# Engineering an antibody Fv against a Eubacteriales protein

The target is a putative Se/S carrier protein-like domain-containing protein from Eubacteriales.

Target sequence: MERKYMKDNYYIAVFQSRNHSVQLYQYLSRQKYTQYELISTPCRIKAGCSYSIKFTDIKDYDLLKNIADKSNKNIYALYEVTRQNGKRVLNKLDI

Starting Fv, numbered sequentially along each chain: VH: EVQLVQSGAEVKKPGSSVKVSCKASGYTFTDYYMHWVRQAPGQGLEWIGEIDPEDGDTNYNQKFKDRATLTVDKSTSTAYMELSSLRSEDTAVYYCARWGDTDDDYPVFDIWGQGTLVTVSS VL: DIQMTQSPSSVSASVGDRVTITCKASQGVSSFLAWYQQKPGKSPKLLIYADGNRASGVPSRFSDSGSGTDFTLTISSLQPEDFATYFCQQNLILPHTFGGGTKVEIK

Structure prediction before any mutation:
Amino acid sequence: MERKYMKDNYYIAVFQSRNHSVQLYQYLSRQKYTQYELISTPCRIKAGCSYSIKFTDIKDYDLLKNIADKSNKNIYALYEVTRQNGKRVLNKLDI
Amino acid sequence: EVQLVQSGAEVKKPGSSVKVSCKASGYTFTDYYMHWVRQAPGQGLEWIGEIDPEDGDTNYNQKFKDRATLTVDKSTSTAYMELSSLRSEDTAVYYCARWGDTDDDYPVFDIWGQGTLVTVSS
Amino acid sequence: DIQMTQSPSSVSASVGDRVTITCKASQGVSSFLAWYQQKPGKSPKLLIYADGNRASGVPSRFSDSGSGTDFTLTISSLQPEDFATYFCQQNLILPHTFGGGTKVEIK
């Protein structure tokens, strides 16, 4: 029985600016939107460049995009993240 | 197999500059930010700055931004930290550290160089 | 800047003792807190990161707890090789900042 293996697919919204990611996350956290997490942007996308916002339900993207656009913290890219043989596989999605 | 090997100890006079090297091996150099951290004798750790080895983009601790310069040489997988206008309080061990993925979601300083003692004395 | 306040500055303990070290951030750092071990004359070594994940090769006697601003590193049964200085570090907001360190002395 897998202990931590409940769901390993998720989405990340990638930002060009590290400050934008952190500021948006802090706002989302203060507003009690608990569906969003801050994570490091995978190095394959951009070597150590910033943080991304993680969420598990694609339906949560529209709210995130609306808030990001209104604050001029535009999302650069959206990825679906899956695991294949224990490794992250990144699938770029249309935004 | 992943290693960061730093240049040797240096003794400098006040007002001069020092350039410390950090040669990376065992991984793709351009995939990971390189950071620089120092530790004065008997003191805690202080972050100097970071560099993206892919494009040379940098961020500095405000305390050092006028005196520190971070560069890389991709052809030799080597990062450099130069600190100018040295003072006695710059005496410290200087570390390079890789900003790495021990967990894909939460990177940390996973690999550290052995440290370079820089002594600034009049 | 996020200030990291670490206590105690030192502790004397016997082999087998439970040792706790606290770290307080001046603002919330979420899962972006790490613990490092440093032995005299050596570079820091990662112990624990992000919600209690142990780095490779770190024994299970090392754990952390806490969230937000208040974090605790626990060594459940102190061993002779655990004699070292321990640092917390936040990596959410630049500049990255470290606690002042806790020296663990075995007595």
């Amino acid at each position: 029985m897998e202990r931590k293996y409940m769901k390993d697919n998720y989405y990340i919204a990638v930002f060009q600016s590290r400050n934008h990611s952190v500021q948006l996350y802090q706002y989302l956290s203060r507003q009690k939107y608990t569906q969003y997490e801050l994570i490091s942007t995978p190095c394959r996308i951009k070597a150590g460049c910033s943080y991304s916002i993680k969420f598990t339900d694609i339906k949560d993207y529209d709210l995130l995009k609306n808030i990001a656009d209104k604050s001029n913290k535009n999302i650069y890219a959206l990825y679906e993240v899956t695991r294949q043989n224990g490794k992250r596989v990144l699938n770029k999605l249309d935004i | 197999e992943v290693q960061l090997v730093q240049s040797g100890a240096e003794v400098k006079k006040p007002g001069s500059s020092v350039k410390v090297s950090c040669k990376a091996s065992g991984y793709t150099f351009t995939d990971y930010y390189m950071h620089w951290v120092r530790q004065a004798p008997g003191q805690g750790l202080e972050w100097i700055g970071e560099i993206d080895p892919e494009d040379g983009d940098t961020n500095y601790n405000q305390k050092f931004k006028d005196r520190a310069t971070l560069t890389v040489d991709k052809s030799t997988s080597t990062a450099y930290m130069e600190l100018s206008s040295l003072r006695s309080e710059d005496t410290a061990v200087y570390y390079c550290a890789r900003w790495g993925d021990t967990d894909d979601d939460y990177p940390v300083f996973d690999i550290w160089g052995q440290g370079t003692l820089v002594t600034v004395s009049s | 800047d996020i200030q990291m306040t670490q206590s105690p500055s030192s502790v004397s303990a016997s082999v087998g003792d439970r040792v706790t070290i606290t770290c307080k951030a001046s603002q919330g750092v979420s899962s972006f807190l790490a613990w490092y071990q440093q032995k005299p004359g050596k570079s820091p070594k990662l112990l624990i990161y992000a919600d209690g994940n142990r780095a490779s090769g770190v024994p299970s006697r090392f754990s952390d707890s806490g969230s937000g601003t208040d974090f605790t590193l626990t060594i459940s049964s102190l061993q002779p090789e655990d004699f070292a200085t321990y640092f917390c570090q936040q990596n959410l907001i630049l500049p990255h900042t470290f606690g002042g360190g806790t020296k663990v002395e075995i007595k």

All structures and binding effects described here come from computation, not from measurement.

## Design 1

With heavy-chain Y32→N, Y33→L and P107→S, the modelled interface improves greatly. Position 32 withdraws from target C43, while position 33 trades target A47 and G48 for C49. Where proline rested against target S40, serine forms a backbone hydrogen bond, plausibly because it has the amide hydrogen that proline lacks. Heavy-chain D101 and D105 also gain packing against target P42 and Y10, respectively. No change can be credited alone, and all three enter the template, the best design so far.

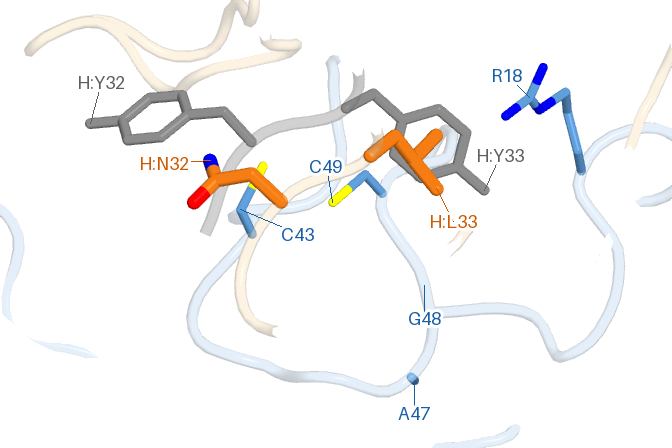
Heavy-chain Y33→L and Y32→N, with old side chains gray and new ones orange, near target C43, A47, G48 and C49 in blue. Each close-up shows one of several predicted models, with close polar atoms joined by dashes; the text counts only contacts that most of the models share.

## Design 2

Heavy-chain L33→Y and D105→N are expected to reduce affinity. Tyrosine gives up the packing against target C49. Asparagine hydrogen-bonds to target Y10, S40 and R88 but, being neutral, loses the salt bridges to K54 and R88, a likely cost. Light-chain L92 also slips off target V22. The template stands.

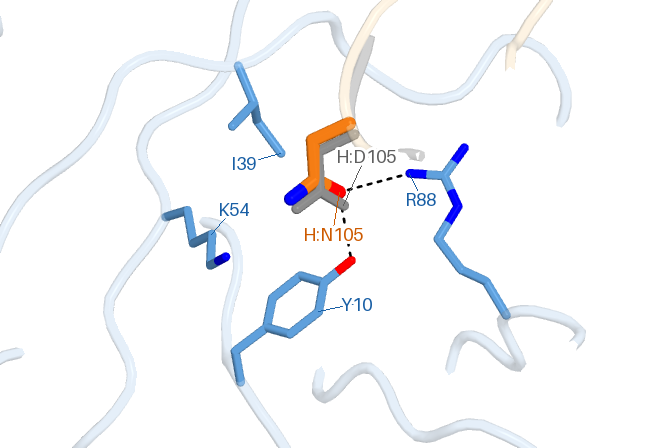
Heavy-chain D105→N among target Y10, I39, K54 and R88.

## Design 3

After heavy-chain D101→E and light-chain L92→I, the modelled interface deteriorates sharply. Glutamate keeps the bonds to target C43 and R88 but no longer lies against P42. Isoleucine retains target V22 and adds L38. The longer acid may fit less well, though such small differences hardly explain so large a loss. Neither change is kept.

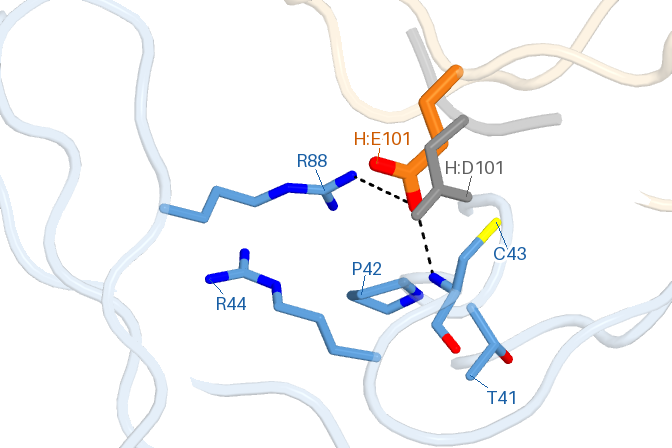
Heavy-chain D101→E beside target P42, C43 and R88.

## Design 4

Light-chain S30→I and H96→F are expected to enhance affinity. Serine only grazed target Y25, whereas isoleucine sets a hydrophobic side chain against this aromatic residue. Phenylalanine, like the histidine before it, stays at the fringe, brushing target Y51 and now R18. The new packing seems the likelier cause, and both changes join the template.

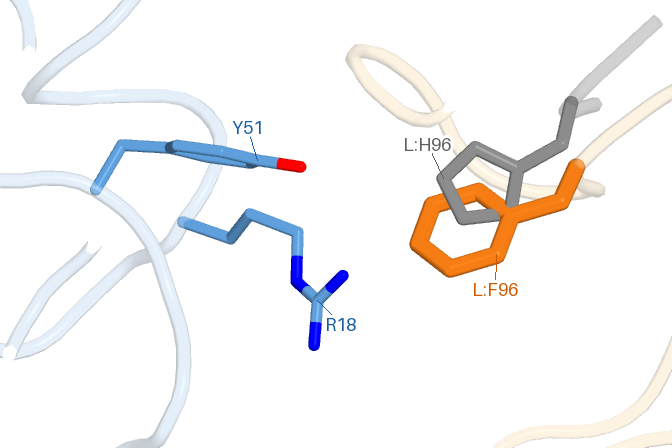
Light-chain H96→F near target R18 and Y51.

## Design 5

The modelled effect of heavy-chain D103→Q with light-chain N91→W is a poorer interface. Both positions keep their backbone hydrogen bonds, to target R83 and Y51 respectively, and tryptophan adds packing against Y51. The contacts leave the decline unexplained, and the template is retained.

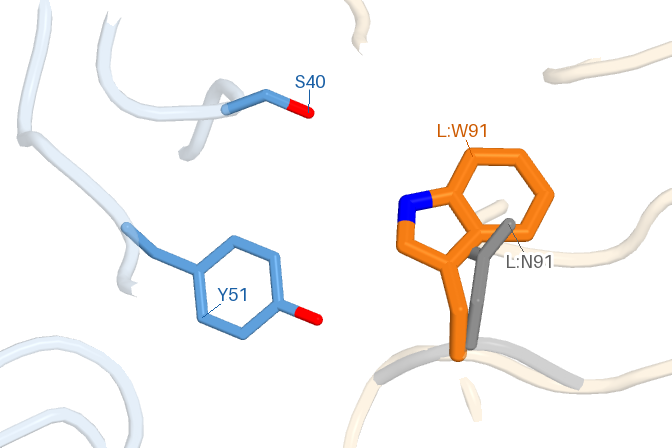
Light-chain N91→W beside target S40 and Y51.

## Design 6

Combining heavy-chain D31→S and N32→W with light-chain L94→E is expected to reduce affinity. Position 31 remains marginal, tryptophan settles against target C43, and glutamate adds a salt bridge to target R18. Heavy-chain Y106 also gains a hydrogen bond to target E37. These gains do not account for the result, although stripping water from a charge can cost more than a salt bridge repays. The changes are dropped.

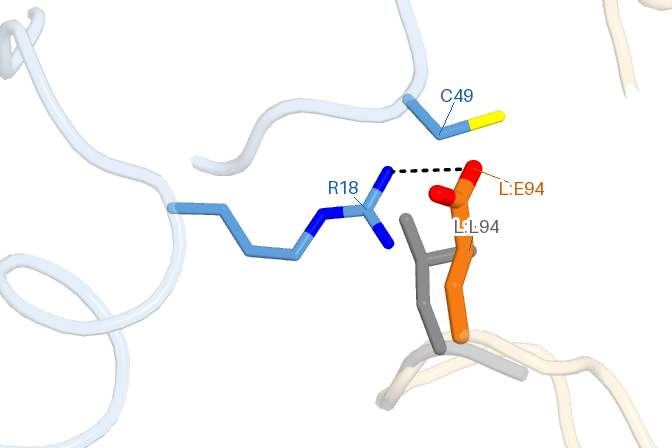
Light-chain L94→E with target R18 and C49.

## Design 7

Heavy-chain N32→F and D101→Y make the modelled interface much worse. Phenylalanine finds no lasting contact. Tyrosine reaches the backbone of target S40 but forfeits aspartate's hydrogen bond to the C43 backbone and its salt bridge to R88. Heavy-chain L33 and light-chain L94 lose their packing too, suggesting a wider disturbance. The template stays.

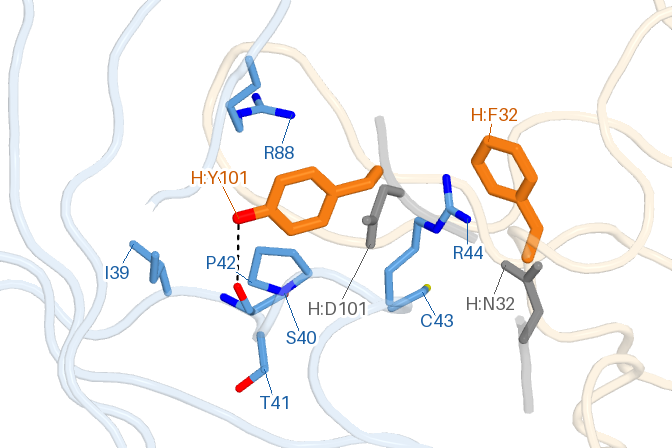
Heavy-chain D101→Y and N32→F near target S40, P42, C43 and R88.

## Design 8

Pairing heavy-chain D105→G with light-chain F32→Q is expected to reduce affinity greatly. Aspartate engaged target Y10, I39, S40, K54 and R88, whereas glycine, with no side chain, merely skims the site. Glutamine keeps target Y51 but abandons the hydrophobic L38 and I39. Either loss could matter, and neither change is kept.

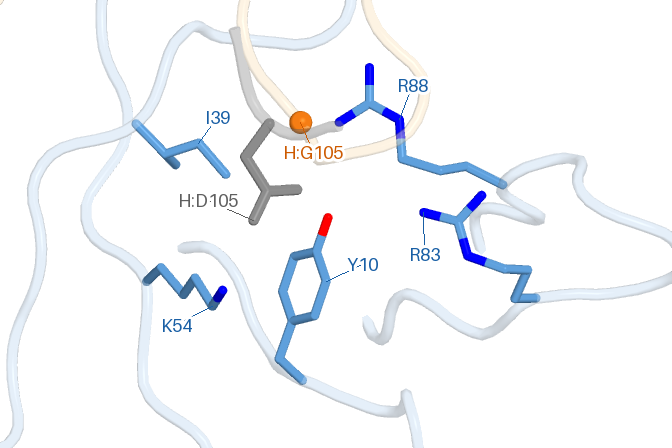
Heavy-chain D105→G among target Y10, I39, K54 and R88.

## Design 9

With heavy-chain S107→P and light-chain L94→F, the modelled interface deteriorates markedly. Restoring proline removes the backbone hydrogen bond to target S40, and heavy-chain D101 leaves target P42. Phenylalanine's added contact with target C49, and new hydrogen bonds elsewhere, apparently cannot compensate. This supports a role for heavy-chain S107 without isolating it. The template is unchanged.

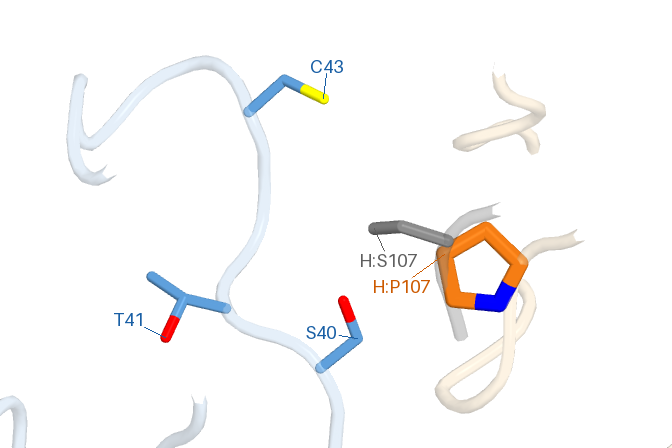
Heavy-chain S107→P beside target S40, T41 and C43.

## Design 10

Two reversions, heavy-chain N32→Y and light-chain I30→S, are expected to reduce affinity. Tyrosine regains close contact with target C43, but serine lets go of most of the contact with target Y25. As in design 4, hydrophobic packing there appears useful, although the tyrosine may share the blame. Both reversions are discarded.

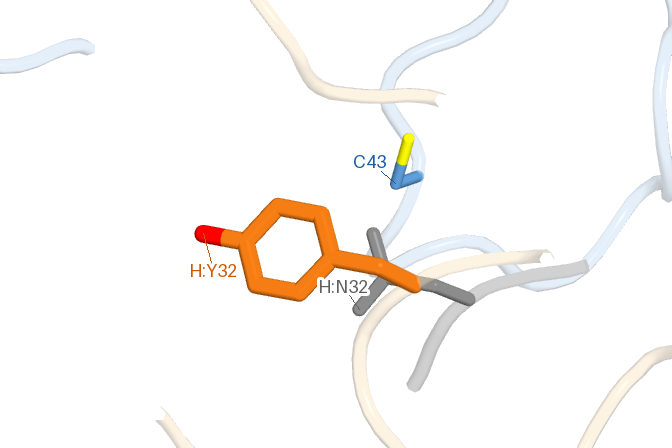
Heavy-chain N32→Y next to target C43.

## Design 11

Heavy-chain D52→N and W99→N, with light-chain L94→P, cause the modelled interface to deteriorate severely. In the template, D52 has no stable partner, W99 covers target C49 and L94 leans on target R18. Shrinking the latter two may remove needed packing, but the Fv cannot be placed reliably, so its new contacts are unknown. The template stands.

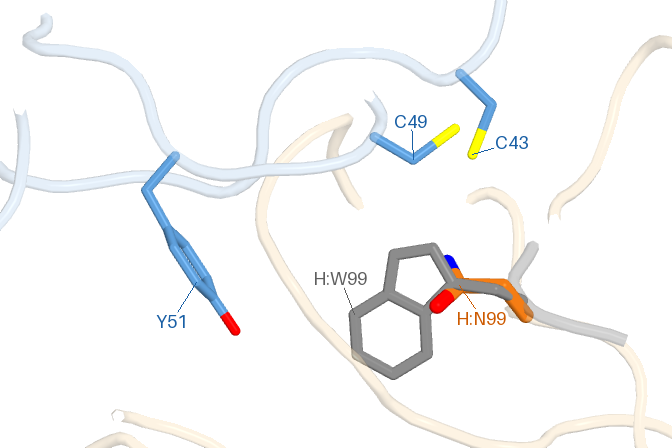
Heavy-chain W99→N, overlaid on the template's pose, near target C43, C49 and Y51.

## Design 12

For heavy-chain W99→F and D103→W plus light-chain L92→E, the prediction is much lower affinity. The original residues meet target C49, R83 and V22, respectively. A charge beside that hydrophobic valine could be unfavorable, but without a dependable model of the complex this is conjecture. None is carried forward.

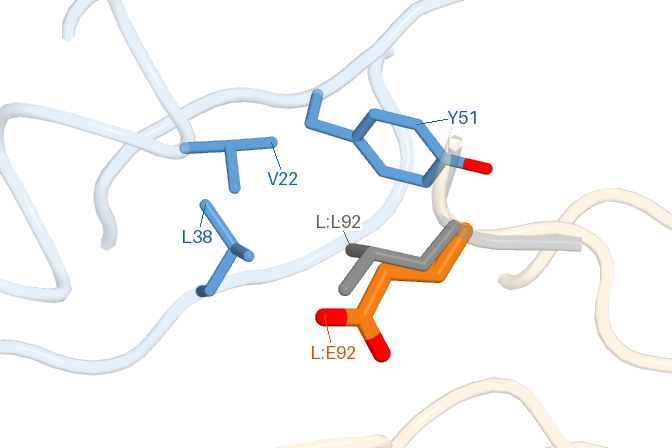
Light-chain L92→E, superimposed on the template's pose, near target V22, L38 and Y51.

## Design 13

Heavy-chain T30→E and D105→W, with light-chain L94→D, are expected to reduce affinity substantially. Tryptophan preserves the backbone pairing with target S40 but loses the Y10 hydrogen bond and both salt bridges. Aspartate swaps packing for a salt bridge at target R18, and E30 gains a backbone hydrogen bond to target K46. The new polar contacts seem a poor substitute for those lost, and the template remains.

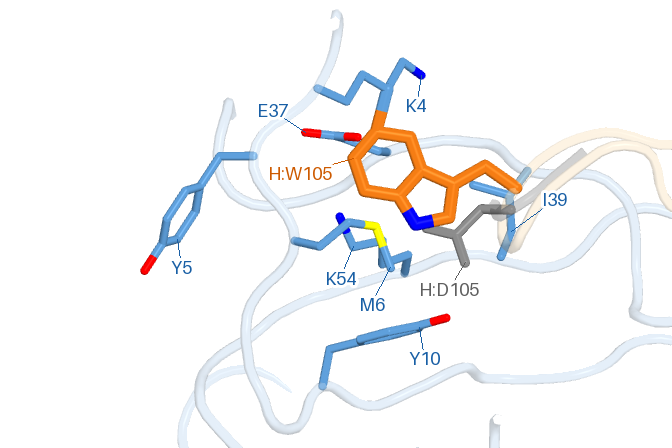
Heavy-chain D105→W among target Y10, E37, I39 and K54.

## Design 14

Under heavy-chain E50→D, D52→F and D105→S, the modelled interface deteriorates. The shorter acid at position 50 loses its salt bridge to target R18. Serine holds target I39 and S40 but not Y10, K54 or R88. These losses probably outweigh phenylalanine's new packing against target K46, and the changes are set aside.

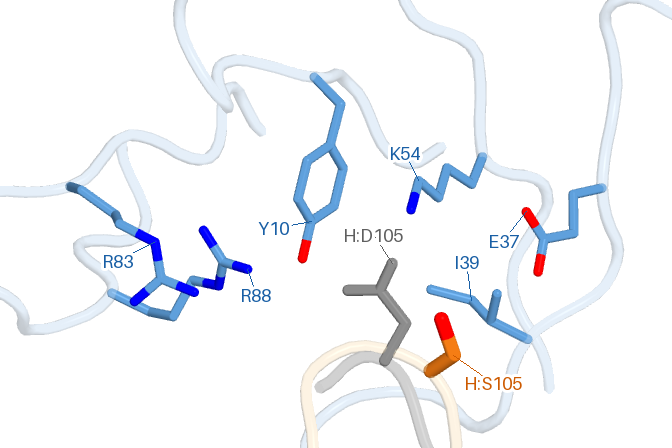
Heavy-chain D105→S near target Y10, I39, K54 and R88.

## Design 15

Heavy-chain L33→Y and light-chain N91→S leave predicted affinity about the same. Here, unlike in design 2, tyrosine keeps target C49 and also reaches A47 and G48. Serine preserves the backbone hydrogen bond to target Y51. The surviving contacts may explain the tolerance, but with no clear gain the template stays.

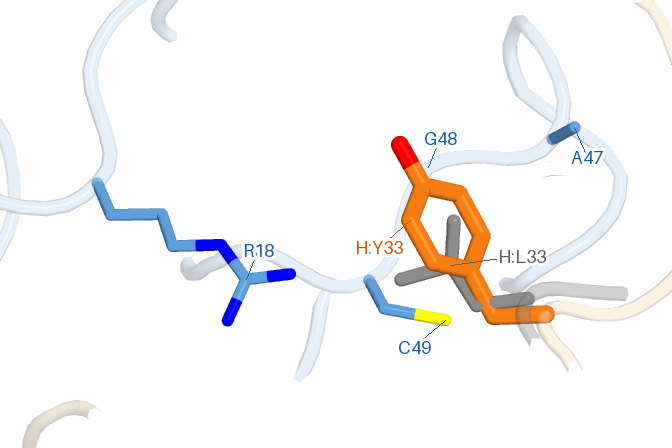
Heavy-chain L33→Y beside target A47, G48 and C49.

## Design 16

Heavy-chain T30→Y and W99→F, together with light-chain I30→M, are expected to reduce affinity. Tyrosine makes no persistent contact, and methionine extends from target Y25 to Q26 and L38. Phenylalanine, smaller than tryptophan, loses the packing against target C49, which is the most evident possible cause. The template is retained.

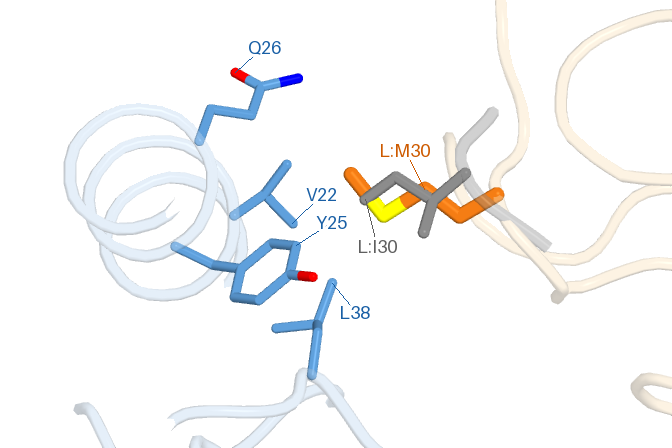
Light-chain I30→M with target V22, Y25, Q26 and L38.

## Design 17

With heavy-chain N32→Y and S107→L and light-chain L92→W, the modelled interface deteriorates drastically. In the template, N32 grazes target C43, S107 bonds to target S40 and L92 sits against target V22. Larger residues may crowd these sites, but no trustworthy binding geometry emerges to confirm it. The changes are not kept.

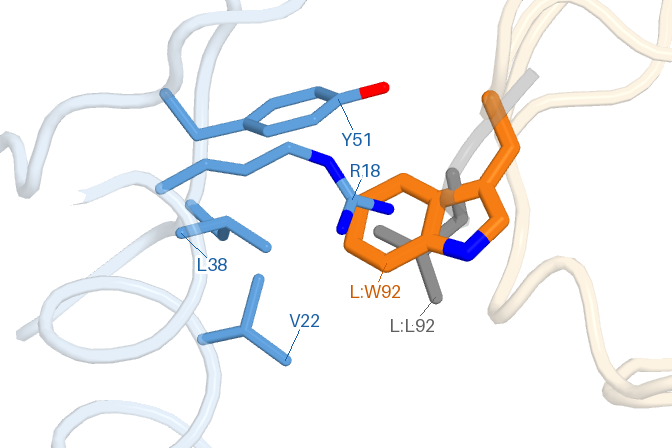
Light-chain L92→W, placed on the template's pose, near target R18, V22, L38 and Y51.

## The resulting Fv

Design 4 is the best overall, carrying heavy-chain Y32→N, Y33→L and P107→S and light-chain S30→I and H96→F. Its modelled interface is far better than the starting one and is predicted with moderate confidence.

Final sequence: VH: EVQLVQSGAEVKKPGSSVKVSCKASGYTFTDNLMHWVRQAPGQGLEWIGEIDPEDGDTNYNQKFKDRATLTVDKSTSTAYMELSSLRSEDTAVYYCARWGDTDDDYSVFDIWGQGTLVTVSS VL: DIQMTQSPSSVSASVGDRVTITCKASQGVISFLAWYQQKPGKSPKLLIYADGNRASGVPSRFSDSGSGTDFTLTISSLQPEDFATYFCQQNLILPFTFGGGTKVEIK

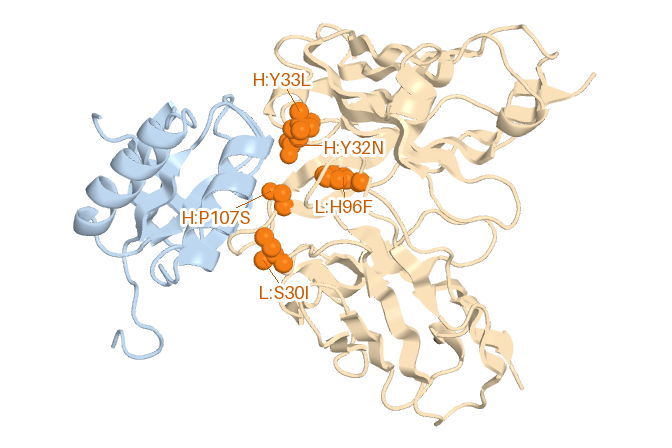
The whole complex, with the target pale blue, the Fv pale orange and the changed side chains as orange spheres.

## What the target wants

Because the changes come in groups, each position's preference is an inference. The predictions favor aspartates at heavy-chain 101 and 105. Both pair with target R88, the first also holding P42 and C43, and the second Y10, I39, S40 and K54. Heavy-chain 107 suits serine, small and able to make a backbone hydrogen bond to target S40, while glutamate at heavy-chain 50 reaches target R18.

Around this polar center, the predictions favor hydrophobic packing: heavy-chain L33 and W99 against target C49, light-chain I30 against target Y25, light-chain F32 against target L38, I39 and Y51, and light-chain L92 and L94 against target V22 and R18.

They disfavor designs that replace either key aspartate, put proline or leucine at heavy-chain 107, shrink heavy-chain W99, or place acids at light-chain 92 or 94. Added bulk or an extra contact is not in itself a reason to expect tighter binding.